Binder swaps at the surface of a bacterial amidase

The target is a bacterial N-acetylmuramoyl-L-alanine amidase.

Target sequence: MLTILLDNGHGNNTPGKKSPVWPDGRQLLEWEFNRDIVARIAHRLDEAGIACHRLVPEENDIALAERCRRANQLARQGDCLLVSVHANAGGGSGGEVFTYPGAARSLEYARIFGQRWPFAFPHLRFRGCKEANFAILRESICPALLTENLFMDNESDCQILLSTEGRDTIARWHVDSIQQILQQFYSSR

Starting minibinder: MSFDDVRRAFAGDPAAAIEYVRWYIARFAEDEEPADDPEEILRYFRERGLDKIADIFERALRQ

Predicted complex (target, then binder):
């Protein structure tokens, strides 16, 4: 049985991590987006009978070391997959998934997220599966992915990130990918 | 920072580009914030694959 560990990055007291401001005053706050996506994912996994655990139920930011400690405590008890949810910035568009360099199992799972992307977003770019030395990926003792869900400084992407329909689609992408991982690697009797 | 400012930065307005770069560094640079030196800032972006930011910054510096 695979347990899904969900990490919503940052917190309500994280400085920065906000989109540019729209003319009407709207602004994406990444911590709120990440938390909302994790809540949507968790709800759908529960409906499907898939075990999951939210690592950061608190609204305030929790240090990366503590997030890792929580994840690893659960990963020592059974098979886990860690998914850390973020939104991107830097003038690009579309989605991408990061794994730790050389983490073969994590990369196998990230590729499934890539395969599922066009079914969720047939007109948006999937930027690829990439490697990064991020603490949440490096310190995890279980397979770990970090999803960058569109660019908050891209106007078109940001509109999707602010919308209910866009957020539901992002959550469905995660859940469909997780379900495919379970089908391919975790058929049980 | 407004989306109008971001649009002007990527359209090539030099002052908007410099302001966008400062905004990005202040808001999104993690533990590895670059030194306040144009060449260090360019290297920071290039190493991370942020070529669009690096391009507008480099172009603005040559004005």
């Amino acid at each position: 049985m695979l347990t899904i560990l969900l990490d919503n990055g940052h917190g309500n007291n994280t400085p920065g991590k906000k989109s540019p401001v729209w003319p009407d005053g709207r602004q994406l706050l990444e911590w709120e987006f990440n938390r909302d996506i994790v809540a949507r994912i968790a709800h759908r996994l529960d409906e499907a009978g898939i075990a999951c655990h939210r690592l950061v139920p608190e609204e305030n930011d929790i240090a990366l070391a503590e997030r890792c400690r929580r994840a690893n405590q659960l990963a020592r008890q059974g098979d886990c997959l860690l998914v850390s949810v973020h939104a991107n910035a830097g003038g690009g568009s579309g989605g991408e998934v990061f794994t730790y360099p050389g983490a073969a199992r994590s990369l196998e799972y990230a590729r499934i997220f890539g395969q599922r992307w066009p079914f969720a977003f047939p007109h948006l770019r999937f930027r690829g599966c990439k490697e990064a030395n991020f603490a949440i990926l490096r310190e995890s003792i279980c397979p770990a992915l970090l999803t960058e869900n569109l660019f908050m400084d891209n106007e078109s992407d940001c509109q999707i990130l602010l919308s209910t329909e866009g957020r539901d689609t992002i959550a469905r992408w995660h859940v469909d990918s997780i379900q495919q991982i379970l089908q391919q690697f975790y058929s049980s009797r | 920072m407004s989306f109008d400012d971001v649009r002007r930065a990527f359209a090539g307005d030099p002052a908007a580009a410099i302001e966008y770069v400062r905004w990005y560094i202040a808001r999104f640079a993690e533990d590895e914030e670059p030194a306040d030196d144009p060449e260090e800032i360019l290297r920071y972006f290039r190493e991370r694959g942020l070529d669009k930011i690096a391009d507008i910054f480099e172009r603005a510096l040559r004005q």

Every structure and outcome here is a computed prediction about the interface, and none is a laboratory measurement.

What does I53L do, given that the binder's Ile53, in helix 4, rests against the target's Gly90? Computed binding stays about level, and the starting design remains the reference. Leucine keeps the Gly90 contact, which suggests that a similar hydrophobic side chain can serve here.

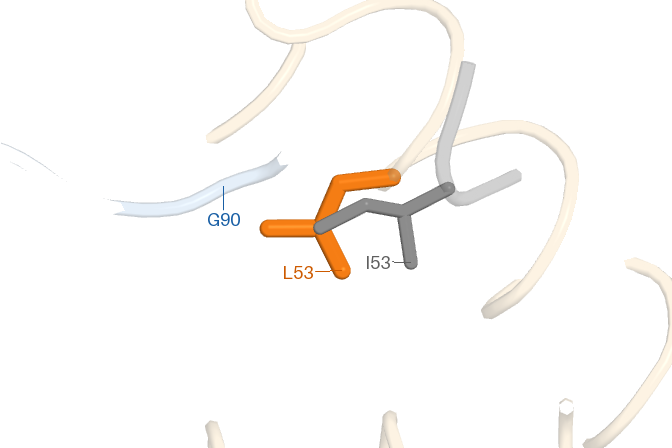
I53L beside target Gly90, with the old side chain gray, the new one orange and the target blue. Only one of the repeated predictions is pictured each time, with dashes for its possible hydrogen bonds; only those that persist from model to model count as bonds in the text.

How does S2W+F3N+E30W fare? Among the binder's loop residues, Ser2 grazes target Pro20 and Val21, and Glu30 forms a salt bridge with target Lys17. Phe3, in helix 1, nestles among the target's Pro20, Trp22, Asp153, Asn154, Glu155 and Cys158. Computed binding goes down sharply, and the variant cannot be placed reliably. Losing the well-surrounded Phe3 ring is a plausible cause, though the other swaps may contribute.

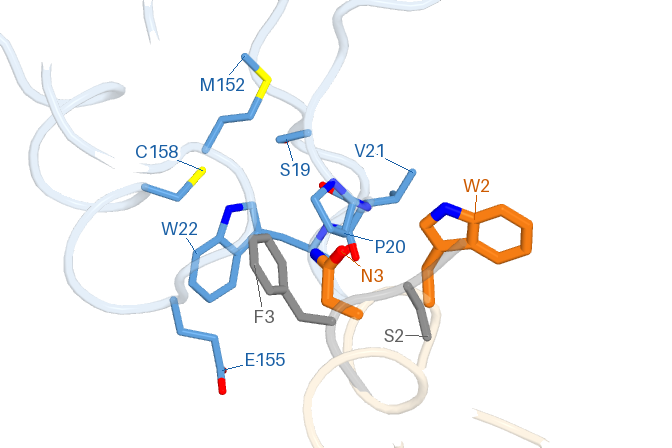
F3N and S2W overlaid on the reference pose, near target Pro20, Val21, Trp22 and Glu155.

What happens when I53N puts a polar amide where the binder's isoleucine meets target Gly90? The variant is predicted to bind far more weakly, with no dependable placement. Since leucine is tolerated, this position probably needs hydrophobic character, whether for meeting the target or for holding helix 4 in place.

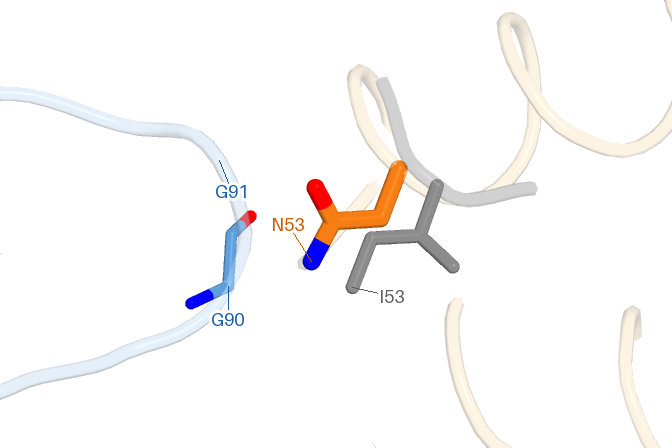
I53N overlaid on the reference pose, beside target Gly90 and Gly91.

What follows from F3V+R7E, which changes the binder's ring beside target Pro20 and Trp22 and the helix 1 arginine paired with target Glu155? Computed binding goes down steeply, leaving the bound position uncertain. Valine may be too small for the ring's niche, and glutamate may repel Glu155, but this round cannot separate the effects.

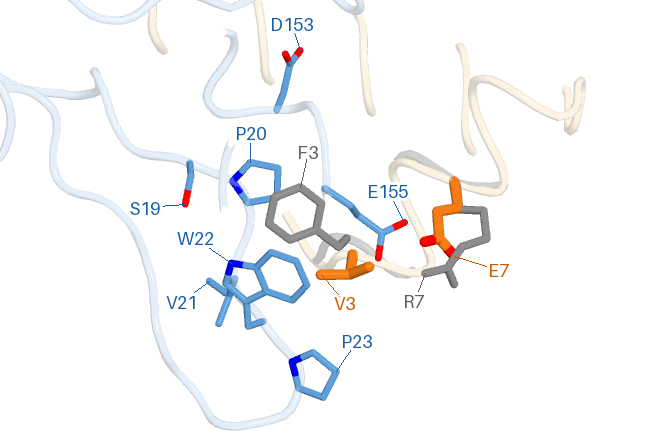
F3V+R7E overlaid on the reference pose, near target Pro20, Trp22, Asp153 and Glu155.

How does Y20F+W23F+L42A compare with the reference? In binder helix 2, Tyr20 hydrogen-bonds to target Asp153, and Trp23 lies against target Pro20 and Asp153. Leu42, in helix 3, has no lasting target contact. The variant is predicted to bind much more weakly. The binder shifts, its Phe20 only brushing Asp153 and its Phe23 only brushing target Lys18. The lost hydroxyl and indole likely matter, although alanine could also loosen the binder's fold.

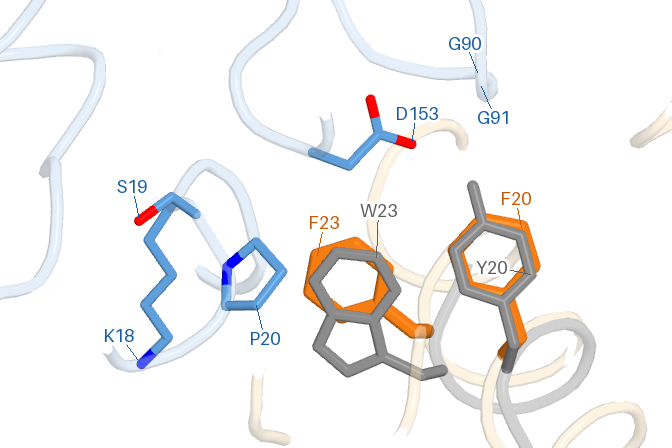
W23F and Y20F with target Lys18, Pro20, Gly91 and Asp153.

What is the effect of E30P+A35P+I53L? The binder's Glu30 pairs with target Lys17, its loop residue Ala35 has no regular target partner, and its Ile53 meets target Gly90. Computed binding goes down. Neither proline holds a target contact, while Leu53 still meets Gly90. Because I53L alone is about neutral, the missing salt bridge or a stiffer loop is the likelier cause.

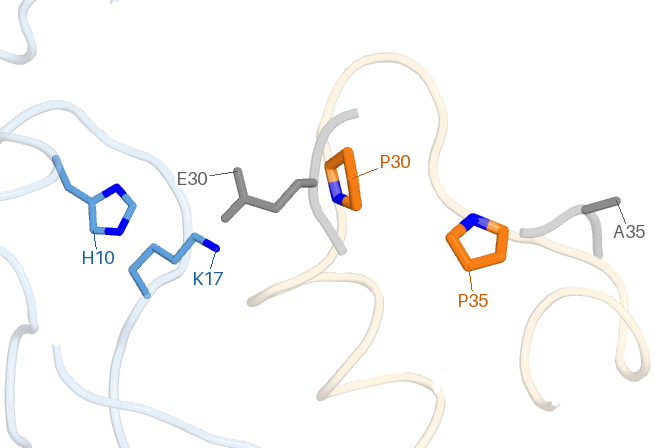
E30P and A35P with target His10 and Lys17.

Where does Y20E+R27P+L50F lead? The binder's Tyr20 bonds to target Asp153, and its loop residue Leu50 skims target Ala89 and Gly90. Arg27, in helix 2, touches target Gly16, shares a backbone hydrogen bond with Lys17 and sits near the like-charged Lys18. Computed binding goes far down, and no trustworthy arrangement emerges. Proline may disrupt the helix and glutamate may repel Asp153, but neither is tested alone.

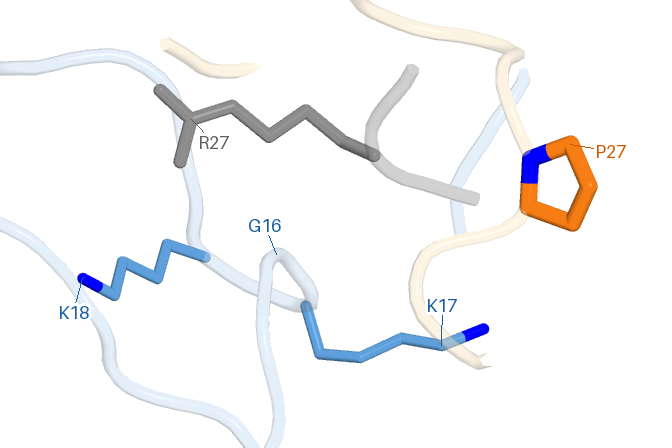
R27P overlaid on the reference pose, beside target Gly16, Lys17 and Lys18.

What does V6Y do to the binder, whose helix 1 valine leans on target Pro20? The variant is predicted to bind far more weakly and has no reliable bound position. The likely explanation is crowding, since tyrosine needs much more room than valine.

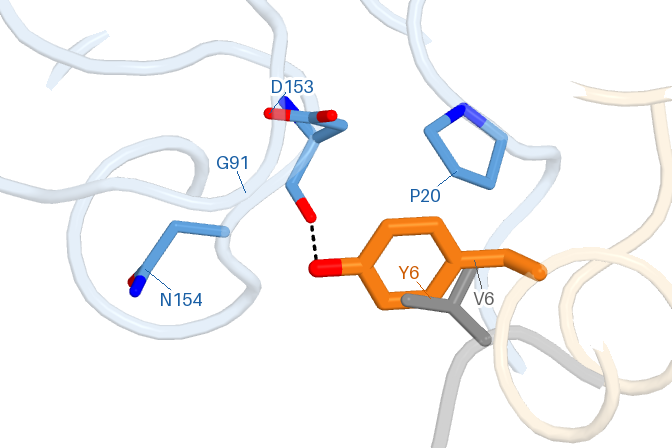
V6Y with target Pro20, Gly91, Asp153 and Asn154.

How does F28R turn out, replacing a helix 2 ring that touches the target's Lys17, Ala89 and Met152? Computed binding goes down by a wide margin. The binder moves, Arg28 finds no stable partner, and neighboring Arg27 loses its contacts. A positive charge probably suits this patch poorly, as it is partly hydrophobic and already includes a lysine.

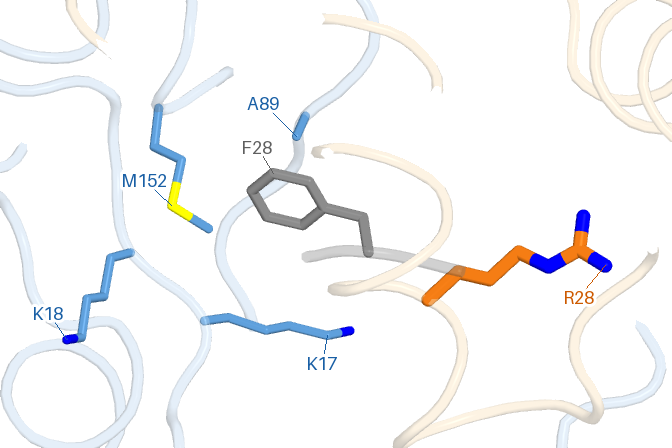
F28R with target Lys17, Lys18, Ala89 and Met152.

What about R7M+F28L, which puts aliphatic side chains in place of that same ring and of the arginine bridging to target Glu155? The variant is predicted to bind much more weakly, and its placement is unresolved. Hydrophobicity alone may not replace a broad ring or a charge pair, though the share of each swap is unknown.

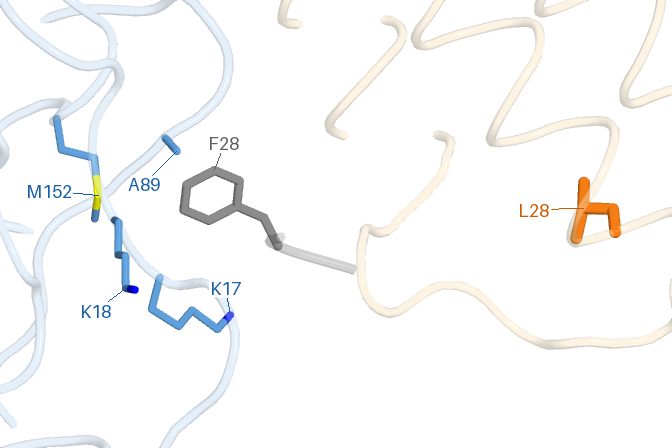
F28L overlaid on the reference pose, near target Lys17, Ala89 and Met152.

What comes of S2T+K52E, where the binder's Ser2 lightly meets target Pro20 and Val21, and its helix 4 Lys52 just reaches target Gly91? Computed binding goes up, and both swaps enter the reference. Thr2 behaves much like serine, but Glu52 settles against target Gly91 and Gly92 and forms a salt bridge with Arg127. The binder's Tyr20 and Ile53 also gain hydrogen bonds to the backbone of target Gly91 and Gly90, respectively. Charge pairing is a plausible explanation, although the round does not isolate K52E.

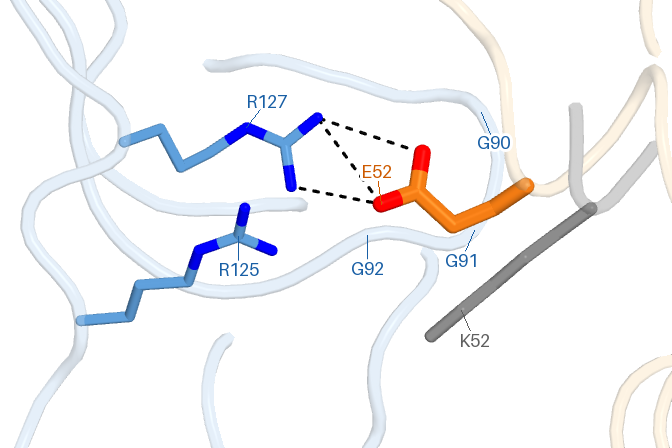
K52E with target Gly91, Gly92, Arg125 and Arg127.

How does this reference respond to F10K+Y24F+I56V? Its Phe10, in helix 1, touches target Gly91, its Tyr24, in helix 2, covers target Ala89 and Gly90, and its Ile56, in helix 4, makes no consistent target contact. The variant is predicted to bind more tightly, so all three swaps are kept. Lys10 hydrogen-bonds to the backbone of target Asp153, Phe24 retains the ring's contacts, and Val56 stays off the interface. The binder's Tyr20 now also presses against Asp153, while its Arg27 loses the backbone bond to target Lys17. The lysine's new bond may help, but no single swap can claim the gain.

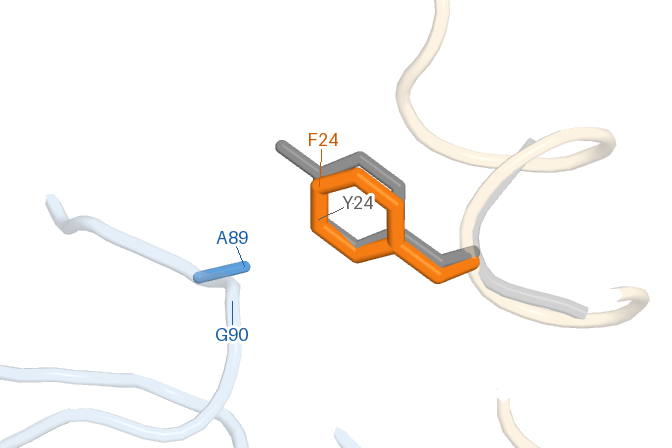
Y24F beside target Ala89 and Gly90.

What results from W23M+E52T, which replaces the binder's indole against target Pro20 and Asp153 and its glutamate paired with target Arg127? Computed binding goes down heavily. The binder repositions, with Met23 only grazing target Gly16 and Lys18, and Thr52 touching target Gly91 without a salt bridge. New contacts, including a bridge from binder Arg27 to target Glu148, apparently cannot make up for the combined losses.

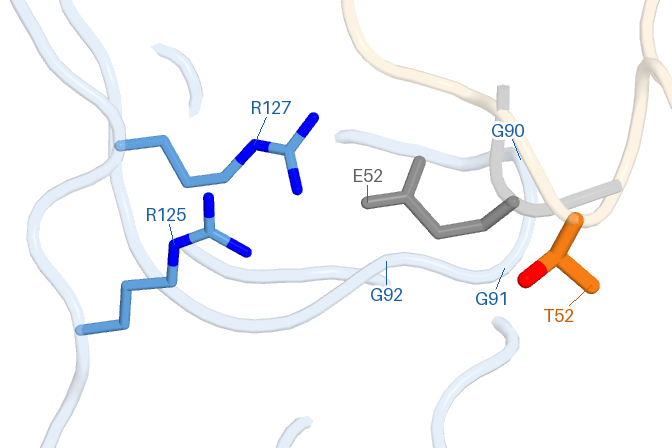
E52T with target Gly91, Gly92, Arg125 and Arg127.

How does F24L+R27N+I53L perform? The binder's Phe24 covers target Ala89 and Gly90, its Arg27 meets target Gly16, and its Ile53 both touches Gly90 and bonds to it through the backbone. The variant is predicted to bind far more weakly. Asn27 gains a backbone bond to target Lys17, but Leu24 loses Ala89, Leu53 loses its backbone bond, and the binder's Trp23 parts from target Asp153. Poorer coverage of the target's glycine-rich loop may be responsible.

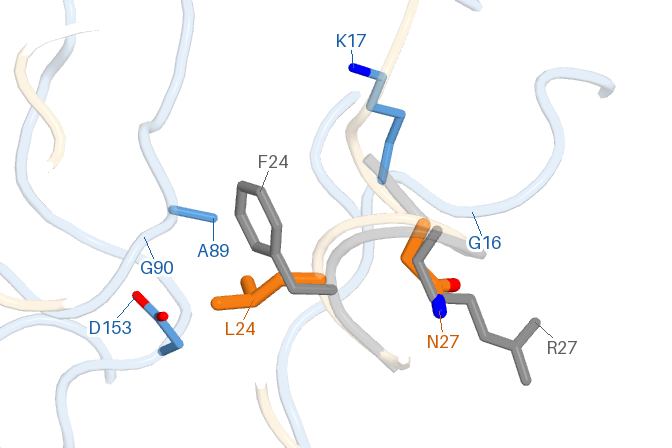
R27N and F24L with target Gly16, Lys17, Ala89 and Gly90.

What does Y20N+R27N+E52L bring? Here the binder's Tyr20 bonds to target Gly91 and Asp153, its Arg27 touches target Gly16, and its Glu52 pairs with target Arg127. Computed binding goes down greatly. Asn27 still meets Gly16, but Asn20 and Leu52 hold no lasting target contact. Asparagine is probably too short to stand in for tyrosine, and leucine offers no charge to pair with arginine.

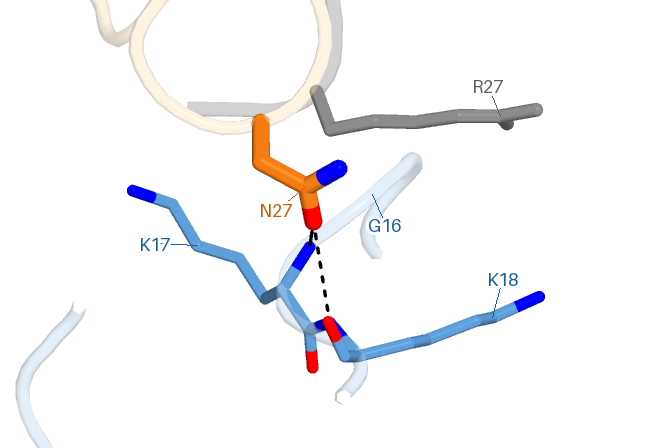
R27N beside target Gly16, Lys17 and Lys18.

What does R27N do alone, at the binder arginine lying against target Gly16? Computed binding goes up, and the swap joins the reference. Asn27 keeps the Gly16 contact and restores the backbone hydrogen bond to target Lys17. A small, neutral side chain may settle more easily beside this lysine-bearing loop. The result also suggests that the losses in the previous two rounds come from the accompanying swaps.

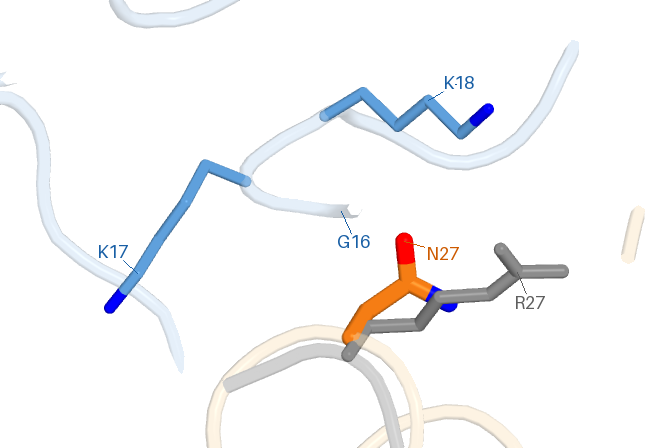
R27N with target Gly16, Lys17 and Lys18.

Which way does E52R move things, reversing the charge of the binder residue that touches target Gly91 and Gly92 and pairs with Arg127? The variant is predicted to bind more weakly and is set aside. Arg52 keeps Gly91 but loses the salt bridge and sits near target Arg125. A preference for negative charge here would fit the results with lysine, threonine and leucine as well.

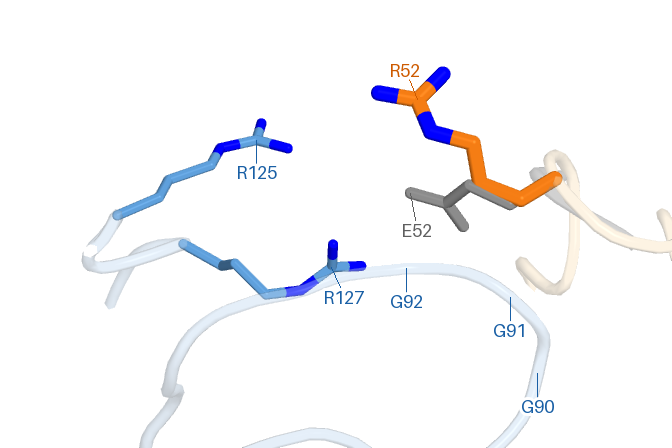
E52R with target Gly91, Gly92, Arg125 and Arg127.

The best design overall carries S2T+F10K+Y24F+R27N+K52E+I56V. It is predicted to bind far more tightly than the starting design, with a confidently modelled interface.

Final sequence: MTFDDVRRAKAGDPAAAIEYVRWFIANFAEDEEPADDPEEILRYFRERGLDEIADVFERALRQ

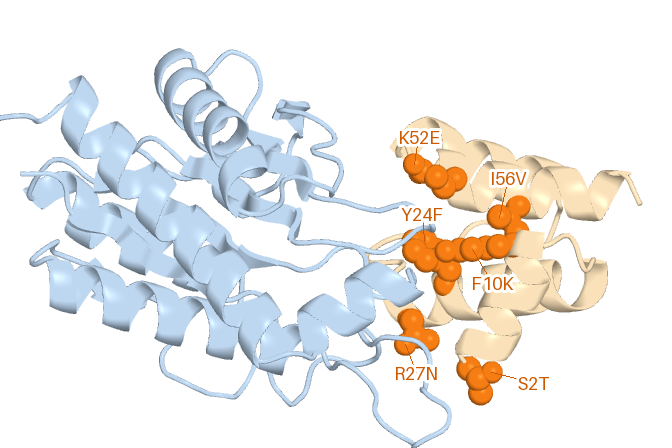
The final complex, with the target pale blue, the binder pale orange and the side chains that differ from the start as orange spheres.

The predictions favor a binder that lays aromatic rings across this target's loops. Binder Phe3 and Trp23 meet the surface around target Pro20 and Asp153, Phe24 covers target Ala89 and Gly90, and Phe28 touches target Lys17, Ala89 and Met152. Binder Tyr20 adds hydrogen bonds to target Gly91 and Asp153. Of these positions, only 28 is tested alone, so the case for the others rests on grouped swaps. A compact side chain suits binder position 6, and a hydrophobic one suits position 53.

Around those rings, the predictions favor complementary charges, with binder Arg7, Glu30 and Glu52 facing target Glu155, Lys17 and Arg127, respectively. They prefer asparagine to arginine at binder position 27 and accommodate lysine at 10. They argue against a bulky ring at 6, a polar amide at 53 and positive charge at 28 or 52, and, less directly, against shrinking the rings at 3, 20, 23, 24 and 28 or placing proline at the interface.